Antibody variants against an archaeal putative zinc protease domain

The surface this antibody Fv covers consists of a short helix, neighbouring strands and loops rich in charged and polar residues. It belongs to an archaeal putative ATP-dependent zinc protease domain-containing protein. All structures and binding effects here are predicted rather than measured.

Target: MKKRAKVNGKIIVGLTENVGLLSTNGNRKEVMAKIDTGATKSSIDIGLATKLKLGPVIKSKMVKSAHGNKLRPVIEAEILIAGKKMKTEFTLVDRSHMKYTVLVGVSLLKHGFLVNPSKK

Starting design: VH: EVQLVQSGAEVKKPGSSVKVSCKASGGSIRDLVISWVRQAPGQGLEWMGGIAPDYDAVNYAQKFQGRVTITADESTSTAYMELSSLRSEDTAVYYCARLYFDLEKDVKYIASWGQGTLVTVSS VL: NFMLTQPHSVSESPGKTVTISCTRSSGNIDDFRMYWYQQRPGSAPTTVIYRDDARASGVPDRFSGSIDSSSNSASLTISGLKTEDEADYYCQSDPEDSTEKVFGGGTKLTVL

Backbone model:
């Protein structure tokens, strides 16, 4: 049983958190996520999403890059983070070059979280 | 385990199109993430694009944007890469490759490669 | 954007050790993952190293990968060279925006 610290009703998270993703076929997978206050939107590695059958796709998002604009799928998926379960949007992108397959951005963190960089 | 078998060699004239197939066996194409990589004679590897069929998510390298189309057909468990407006510079071996992902071991890399398809563009 | 620069060729005798370098032209290499592929003549590539230093399934432990942050480069090291190691070797990484996959130019390893 995990006990989460709170400040003024907001849940404290660190720079990384073990999160649960609930797949559409009933599987739940815990992975370590990067908590990134510098990112507006949350994202999931497209290979991970494929394996877990996350979804469905609800829209596409234009992402600006040095090589022009790219369209990326946006899914709705259920995430358990620091004891809080919520259904939210994730952009799917190839994160094979990154340490973390899941990135949690400001749009998610605004829903009752505070970031403590010293939390382990 | 999952094997990728590609269509046979093709000889094409400049200005035409080629469509290379990549059939997955030992698993459903919907469960895979597929990349297409080409290699001109005596040259290195060049990524063309990829598809995640379960999401109908396709990305193209900027160099090929507008000339390449990558699709997948779940009913035949086959991915396709079509390159249009062929030029002699498009003479190459075209490979499909799939992402290997093992959540339990935290292992992720491009593992299974097709055997390659030689496309020769000559007048 | 960025390039991955490899030597065009390297050679070494059986039983010896060779190191193939791969320099990333921009972006801190520590923020990215490096992959290495082997391609024997007439064959499709196979992955030998993933995520900087991990060996793919079935790859002998004489293959190793490393990162040198000070030179912004990765290295593939092959010890106890065998004639079967004669192949082209490619490094691969992605740009910061994750829009493409970028290969190095390749290194031809000759085992004399």
């Amino acid at each position: 049983m995990k006990k989460r610290a709170k400040v003024n009703g907001k849940i404290i998270v660190g720079l990384t958190e073990n999160v649960g993703l609930l797949s559409t076929n009933g599987n739940r997978k815990e992975v370590m996520a990067k908590i990134d206050t510098g990112a507006t939107k949350s994202s999931i590695d497209i290979g991970l999403a494929t394996k877990l059958k996350l979804g469905p796709v609800i829209k596409s998002k234009m992402v600006k890059s040095a090589h022009g604009n790219k369209l990326r799928p946006v899914i709705e998926a259920e995430i358990l983070i620091a004891g809080k379960k919520m259904k939210t949007e994730f952009t799917l992108v190839d994160r094979s070059h990154m340490k973390y397959t899941v990135l949690v951005g400001v749009s998610l963190l605004k829903h009752g979280f505070l970031v403590n960089p010293s939390k382990k | 385990e999952v094997q990728l078998v590609q269509s046979g060699a093709e000889v094409k004239k400049p200005g035409s199109s080629v469509k290379v197939s990549c059939k997955a066996s030992g698993g459903s194409i919907r469960d895979l993430v597929i990349s297409w990589v080409r290699q001109a004679p005596g040259q290195g590897l060049e990524w063309m694009g990829g598809i995640a069929p379960d999401y109908d998510a396709v990305n193209y390298a900027q160099k090929f944007q507008g000339r390449v189309t990558i699709t997948a057909d779940e009913s035949t468990s086959t991915a396709y890469m079509e390159l249009s407006s062929l030029r002699s510079e498009d003479t190459a071996v075209y490979y499909c490759a799939r992402l290997y992902f093992d959540l339990e071991k935290d292992v992720k890399y491009i593992a299974s490669w097709g055997q390659g398809t030689l496309v020769t563009v000559s007048s | 954007n960025f390039m991955l620069t490899q030597p065009h060729s390297v050679s070494e005798s059986p039983g010896k050790t060779v190191t193939i370098s791969c320099t990333r032209s921009s972006g801190n290499i520590d923020d990215f993952r490096m992959y290495w592929y082997q391609q024997r003549p007439g064959s499709a590539p196979t992955t030998v190293i993933y995520r900087d230093d991990a060996r793919a399934s079935g790859v002998p432990d004489r293959f190793s990968g490393s990162i040198d942050s000070s030179s912004n480069s990765a290295s593939l090291t092959i010890s106890g060279l065998k004639t079967e190691d004669e192949a082209d070797y490619y490094c691969q990484s992605d740009p910061e925006d994750s829009t493409e996959k970028v290969f190095g130019g390749g290194t031809k390893l000759t085992v004399l």

Binder residues carry H: (heavy) or L: (light), and target residues have no prefix. Numbering is sequential along each chain.

1. The first mutant is H:D54L, in CDR-H2, where the aspartate only grazes Thr50 and Lys53. Judged against the starting design, it confers improved predicted binding and is kept. The leucine rests against Lys53, and neighbouring H:Tyr55 gains contact with Pro73. A nonpolar side chain probably suits the lysine's hydrocarbon stem.

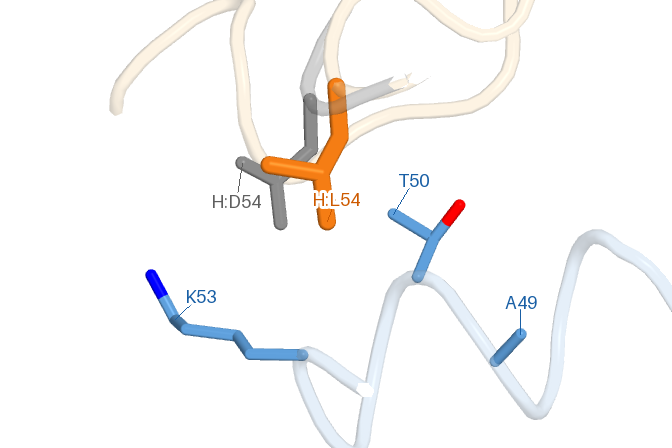
H:D54L near Ala49, Thr50 and Lys53, with the old side chain gray, the new one orange and target residues blue. Throughout, dashed lines are the polar contacts of just the one model drawn; the description keeps to bonds found in a majority of the models.

2. H:K108S/L:T99E replaces a lysine that pairs with Asp45 and touches Ser96, and a threonine that contacts His67 and Lys70. The pair appears beneficial to modelled binding and is carried forward. H:Ser108 still touches Ser96, while L:Glu99 forms a salt bridge with Arg72, lies against Val93 and hydrogen-bonds to the Asp94 backbone. H:Asp106 also pairs with Lys29. These bridges may outweigh the lost one, though neither edit is tested alone.

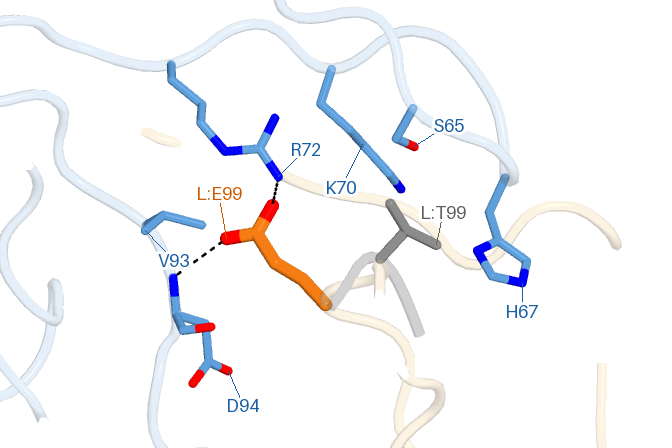
L:T99E with His67, Lys70, Arg72, Val93 and Asp94.

3. H:D31W/H:L103Q changes an aspartate paired with Lys53 and a leucine lying against Lys29 and Lys51. Carrying both, the binder is expected to attach less firmly, so they are dropped. The tryptophan touches Lys53 without pairing charges, and the glutamine keeps a backbone hydrogen bond to Lys29 but no longer packs there. Either loss could be responsible.

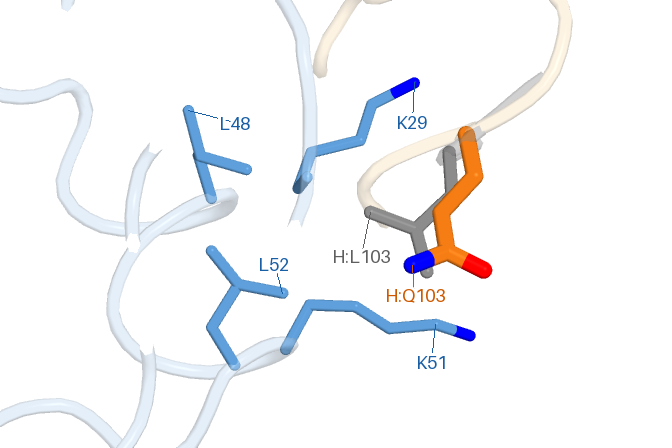
H:L103Q with Lys29, Leu48, Lys51 and Leu52.

4. Next is H:R30P/H:F101I/H:S108G/L:E99Y. The arginine skims Thr50, the phenylalanine covers Gly47, Leu48 and Thr101, the serine touches Ser96, and the glutamate pairs with Arg72. Introducing the set is predicted to lower binding sharply, and it is discarded. H:Pro30 still skims Thr50, but H:Ile101 reaches only Gly47 and H:Gly108 has no steady contact. L:Tyr99 lies against Lys70, Arg72 and Asp94 without a salt bridge. Lost packing and lost charge pairing plausibly add up.

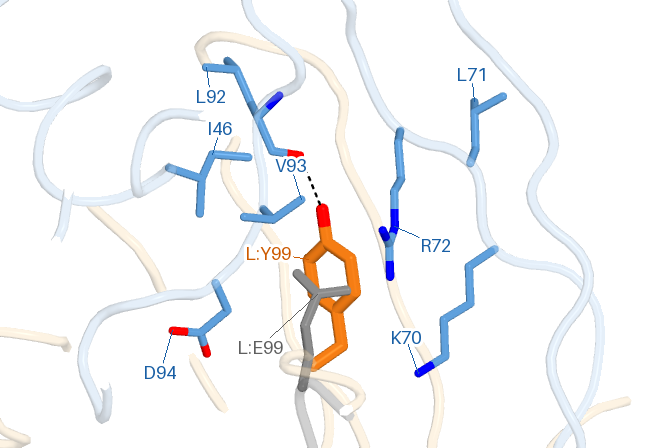
L:E99Y with Lys70, Arg72, Val93 and Asp94.

5. L:D31S/L:R33S/L:D94G/L:S98A shrinks four side chains. The first three respectively graze, press against and hydrogen-bond to His97, and the fourth touches His67. Judged against the best design so far, the set confers improved predicted binding and is kept. L:Ser33 and L:Ala98 make backbone hydrogen bonds with His97, and L:Phe32 gains Met98 and Lys99. Smaller residues may let the backbones meet. Removing L:Asp94, close to the target's Asp94 in the starting design, may also ease repulsion.

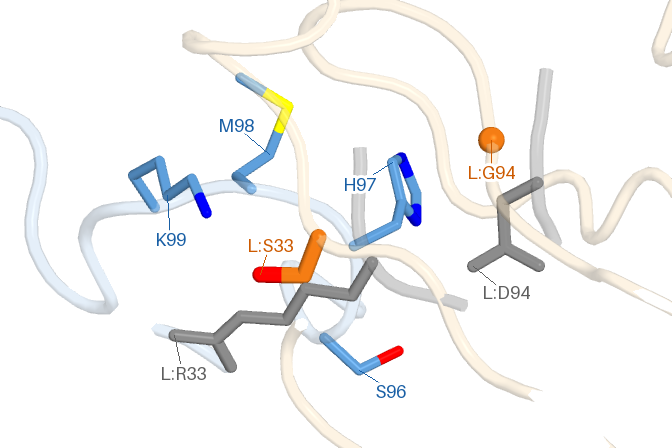
L:R33S/L:D94G with Ser96, His97, Met98 and Lys99.

6. H:N59L/H:F101M/L:Y35K/L:D52Y alters an asparagine near Leu71, the phenylalanine on the helix, a tyrosine bonded to the Ser96 backbone and an aspartate paired with Lys99. The combination appears inconsequential for computed binding and is not kept. H:Met101 covers Gly47, Leu48 and Lys51, L:Lys35 preserves the Ser96 bond, and H:Leu59 stays peripheral. L:Tyr52 loses the salt bridge, which is either minor or offset by new packing.

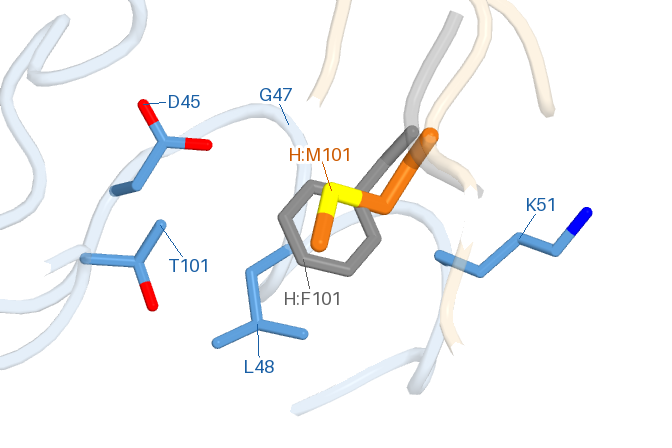
H:F101M with Gly47, Leu48, Lys51 and Thr101.

7. In H:Y55H/L:S33E, the outgoing tyrosine sits among Ile46, Ala49, Thr50, Leu54, Val57, Pro73, Ile75 and Leu92, hydrogen-bonding to the Ala49 and Leu54 backbones. The serine contacts His97. Carrying these edits, the binder is predicted to attach about as firmly, and neither is retained. Histidine keeps much of the packing and the Leu54 bond, so a smaller ring may suffice in this pocket. A new salt bridge from L:Glu33 to Lys99 could also be masking a cost.

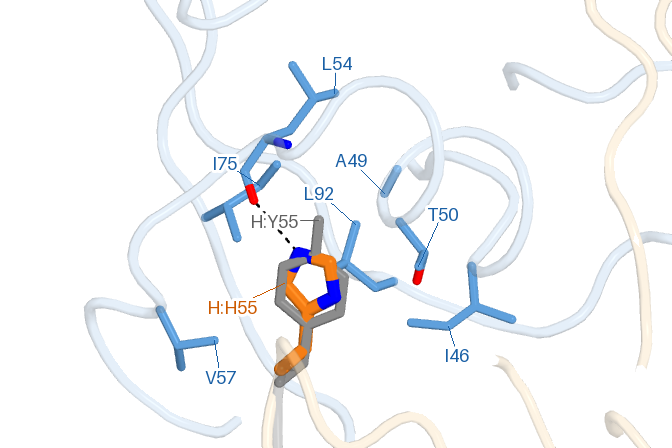
H:Y55H with Ile46, Ala49, Thr50, Leu54, Val57 and Leu92.

8. H:Y55F/L:S31D/L:S33R/L:E100S changes the same tyrosine, two serines beside His97, and a glutamate that touches His67 and pairs with Lys70. Introducing them is expected to leave binding roughly intact, so the best design so far stands. Phenylalanine fills most of the pocket without either hydrogen bond, suggesting that the ring matters more than the hydroxyl. L:Ser100 loses the bridge, while the restored L:Asp31 and L:Arg33 bond to the Lys99 backbone, perhaps compensating.

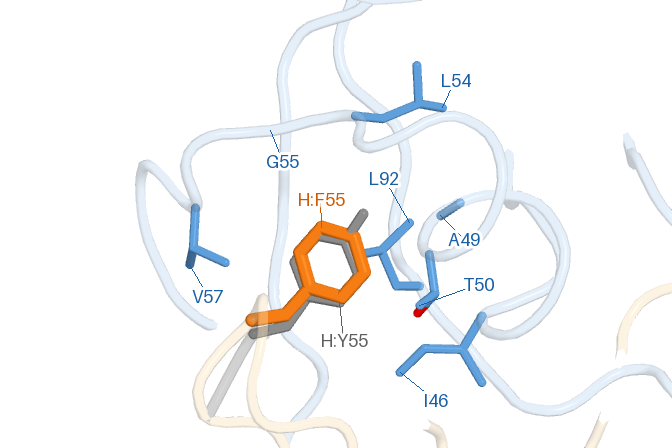
H:Y55F with Ile46, Ala49, Thr50, Leu54, Val57 and Leu92.

9. H:F101R/H:L103Q replaces the CDR-H3 phenylalanine on Gly47, Leu48 and Thr101 and the leucine on Lys29 and Lys51. Judged against the best design so far, the pair confers diminished predicted binding and is dropped. Arginine touches Leu48 and Lys51, bringing positive charge beside a lysine, and glutamine again loses packing with Lys29. This patch seems to prefer nonpolar partners. Both mutants containing H:L103Q fare worse, but neither isolates it.

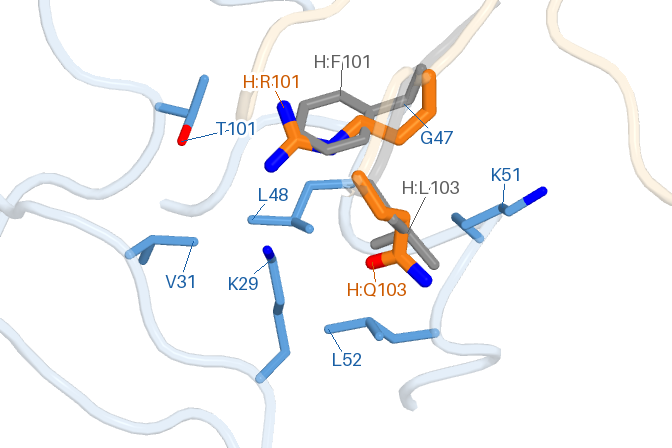
H:F101R/H:L103Q with Lys29, Gly47, Leu48, Lys51 and Thr101.

10. L:S33T adds a methyl group to a serine that touches His97 and bonds with it backbone to backbone. The edit appears inconsequential for modelled binding and is set aside. Threonine keeps that bond and trades the His97 packing for a hydrogen bond to the Ser96 backbone. The main chain probably does most of the work here.

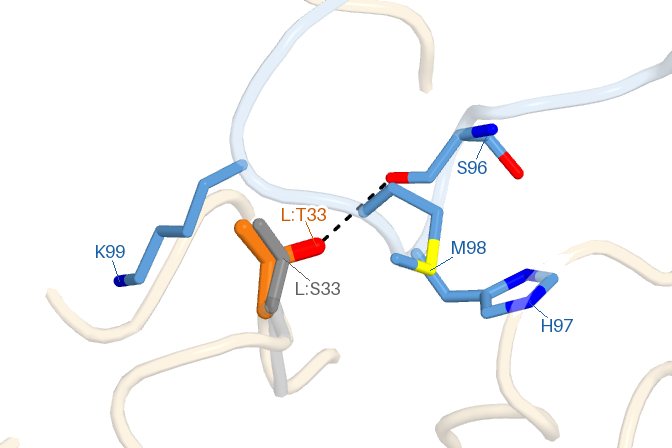
L:S33T with Ser96, His97, Met98 and Lys99.

11. H:F101Y adds a hydroxyl to the ring covering Gly47, Leu48 and Thr101. Carrying it, the binder is predicted to attach with similar firmness, so phenylalanine stays. Tyrosine covers Gly47, Leu48 and Lys51, while H:Asp106 exchanges its Lys29 bridge for contacts with Val31 and Thr101. As with methionine, covering both Gly47 and Leu48 seems sufficient.

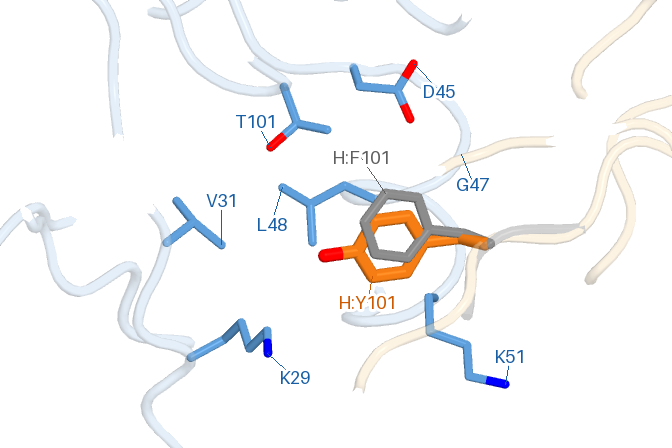
H:F101Y with Lys29, Val31, Gly47, Leu48, Lys51 and Thr101.

12. L:P95L replaces a CDR-L3 proline that rests on His67 and hydrogen-bonds through its backbone to His97. Introducing leucine is expected to leave binding much as it is, and the edit is not kept. Both contacts persist, so the proline ring is apparently dispensable.

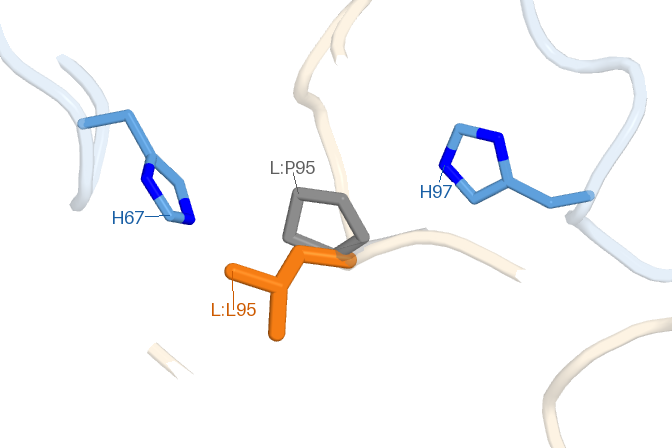
L:P95L with His67 and His97.

13. H:V33I/H:Y55N/H:L99R/L:P95I changes a valine skimming the helix, the pocket tyrosine, a leucine on Ser96 and the proline on His67. Judged against the best design so far, the set confers diminished computed binding and is dropped. H:Ile33 meets Ile46 and Gly47, and L:Ile95 keeps the proline's contacts, but H:Asn55 retains only Leu92 and the Leu54 bond. An underfilled pocket is a likely cause, although H:Arg99 also loosens contact with Ser96.

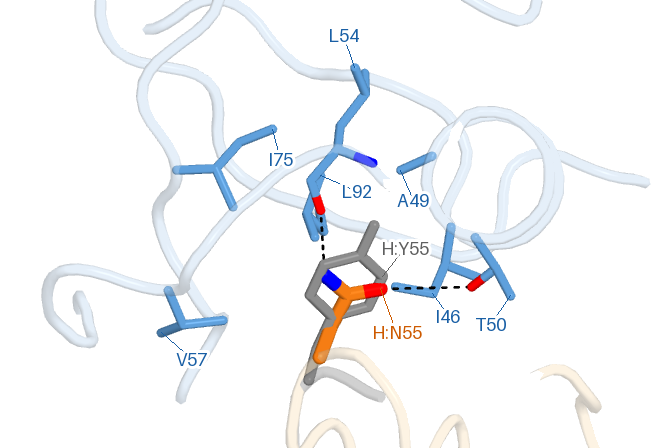
H:Y55N with Ile46, Ala49, Leu54, Val57, Ile75 and Leu92.

14. L:S33R/L:P95D edits two residues whose backbones bond to His97, the proline also touching His67. The pair appears inconsequential for predicted binding and is not retained. Arginine extends over Met98 and Lys99, aspartate loses His67, and L:Asp52 loses its Lys99 bridge. Both backbone bonds survive, which may explain the tolerance.

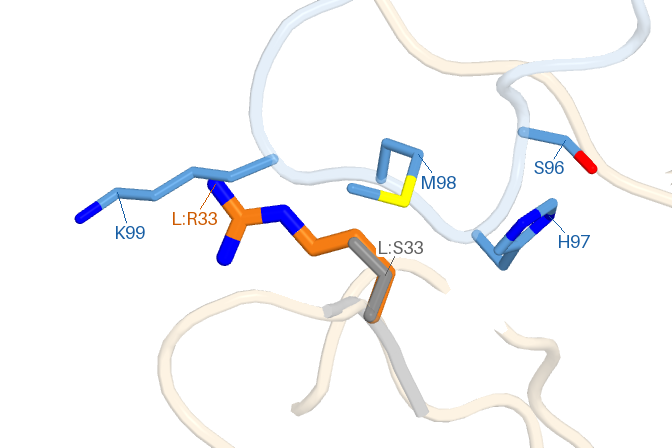
L:S33R with Ser96, His97, Met98 and Lys99.

15. H:D31E/H:F101Y/L:S31H/L:S93T changes the aspartate paired with Lys53, the phenylalanine on the helix and two serines at the fringe of His97. Carrying these, the binder is expected to attach about as firmly, so the best design so far stands. Glutamate keeps the salt bridge, tyrosine covers Gly47 and Leu48, and the light-chain pair stays peripheral. The main interactions seem simply to be conserved.

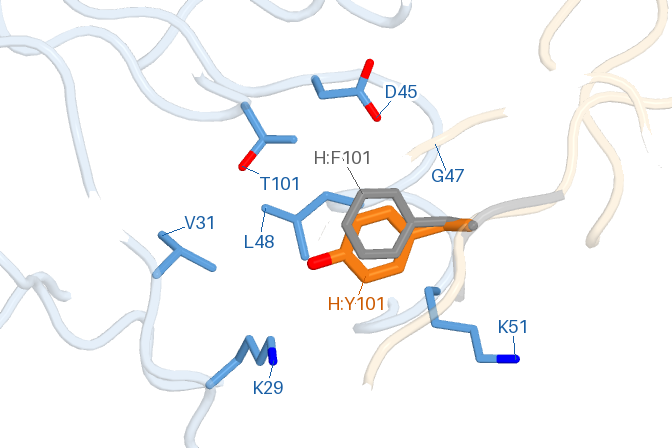
H:F101Y with Gly47, Leu48, Lys51 and Thr101.

The best design overall is mutant 5, which carries H:D54L/H:K108S/L:D31S/L:R33S/L:D94G/L:S98A/L:T99E. It is predicted to bind far better than the starting design, with a confidently modelled interface.

Final design: VH: EVQLVQSGAEVKKPGSSVKVSCKASGGSIRDLVISWVRQAPGQGLEWMGGIAPLYDAVNYAQKFQGRVTITADESTSTAYMELSSLRSEDTAVYYCARLYFDLEKDVSYIASWGQGTLVTVSS VL: NFMLTQPHSVSESPGKTVTISCTRSSGNIDSFSMYWYQQRPGSAPTTVIYRDDARASGVPDRFSGSIDSSSNSASLTISGLKTEDEADYYCQSGPEDAEEKVFGGGTKLTVL

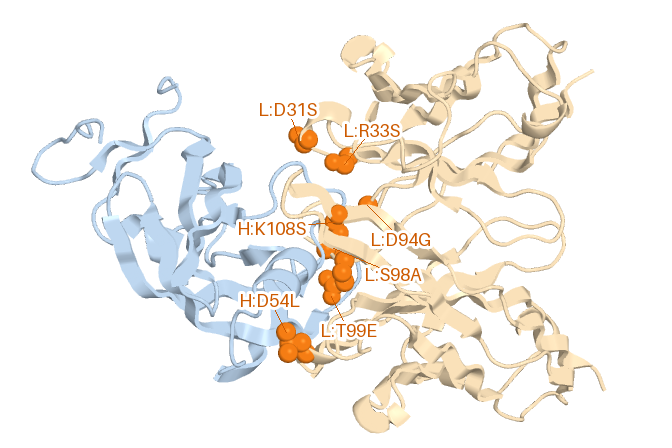
The final complex, with the target pale blue, the binder pale orange and side chains that differ from the start as orange spheres.

Around the target's helix, the predictions favor hydrophobic coverage. That means a ring at H:55, leucine over aspartate at H:54, and a large uncharged residue at H:101 (phenylalanine, tyrosine or probably methionine) spanning Gly47 and Leu48. On the evidence of combined edits, they also favor leucine at H:103, serine at H:108, and acidic residues at H:31 and L:99 facing Lys53 and Arg72.

Along the loop from Ser96 to Lys99, they favor backbone hydrogen bonds. L:31, L:33 and L:95 accept varied side chains, which points tentatively to the small residues at L:94 and L:98 as the useful part of mutant 5. The changes to avoid, each seen only alongside others, are a small polar residue at H:55, isoleucine or arginine at H:101, glutamine at H:103, and aromatic replacements for the acids at H:31 and L:99.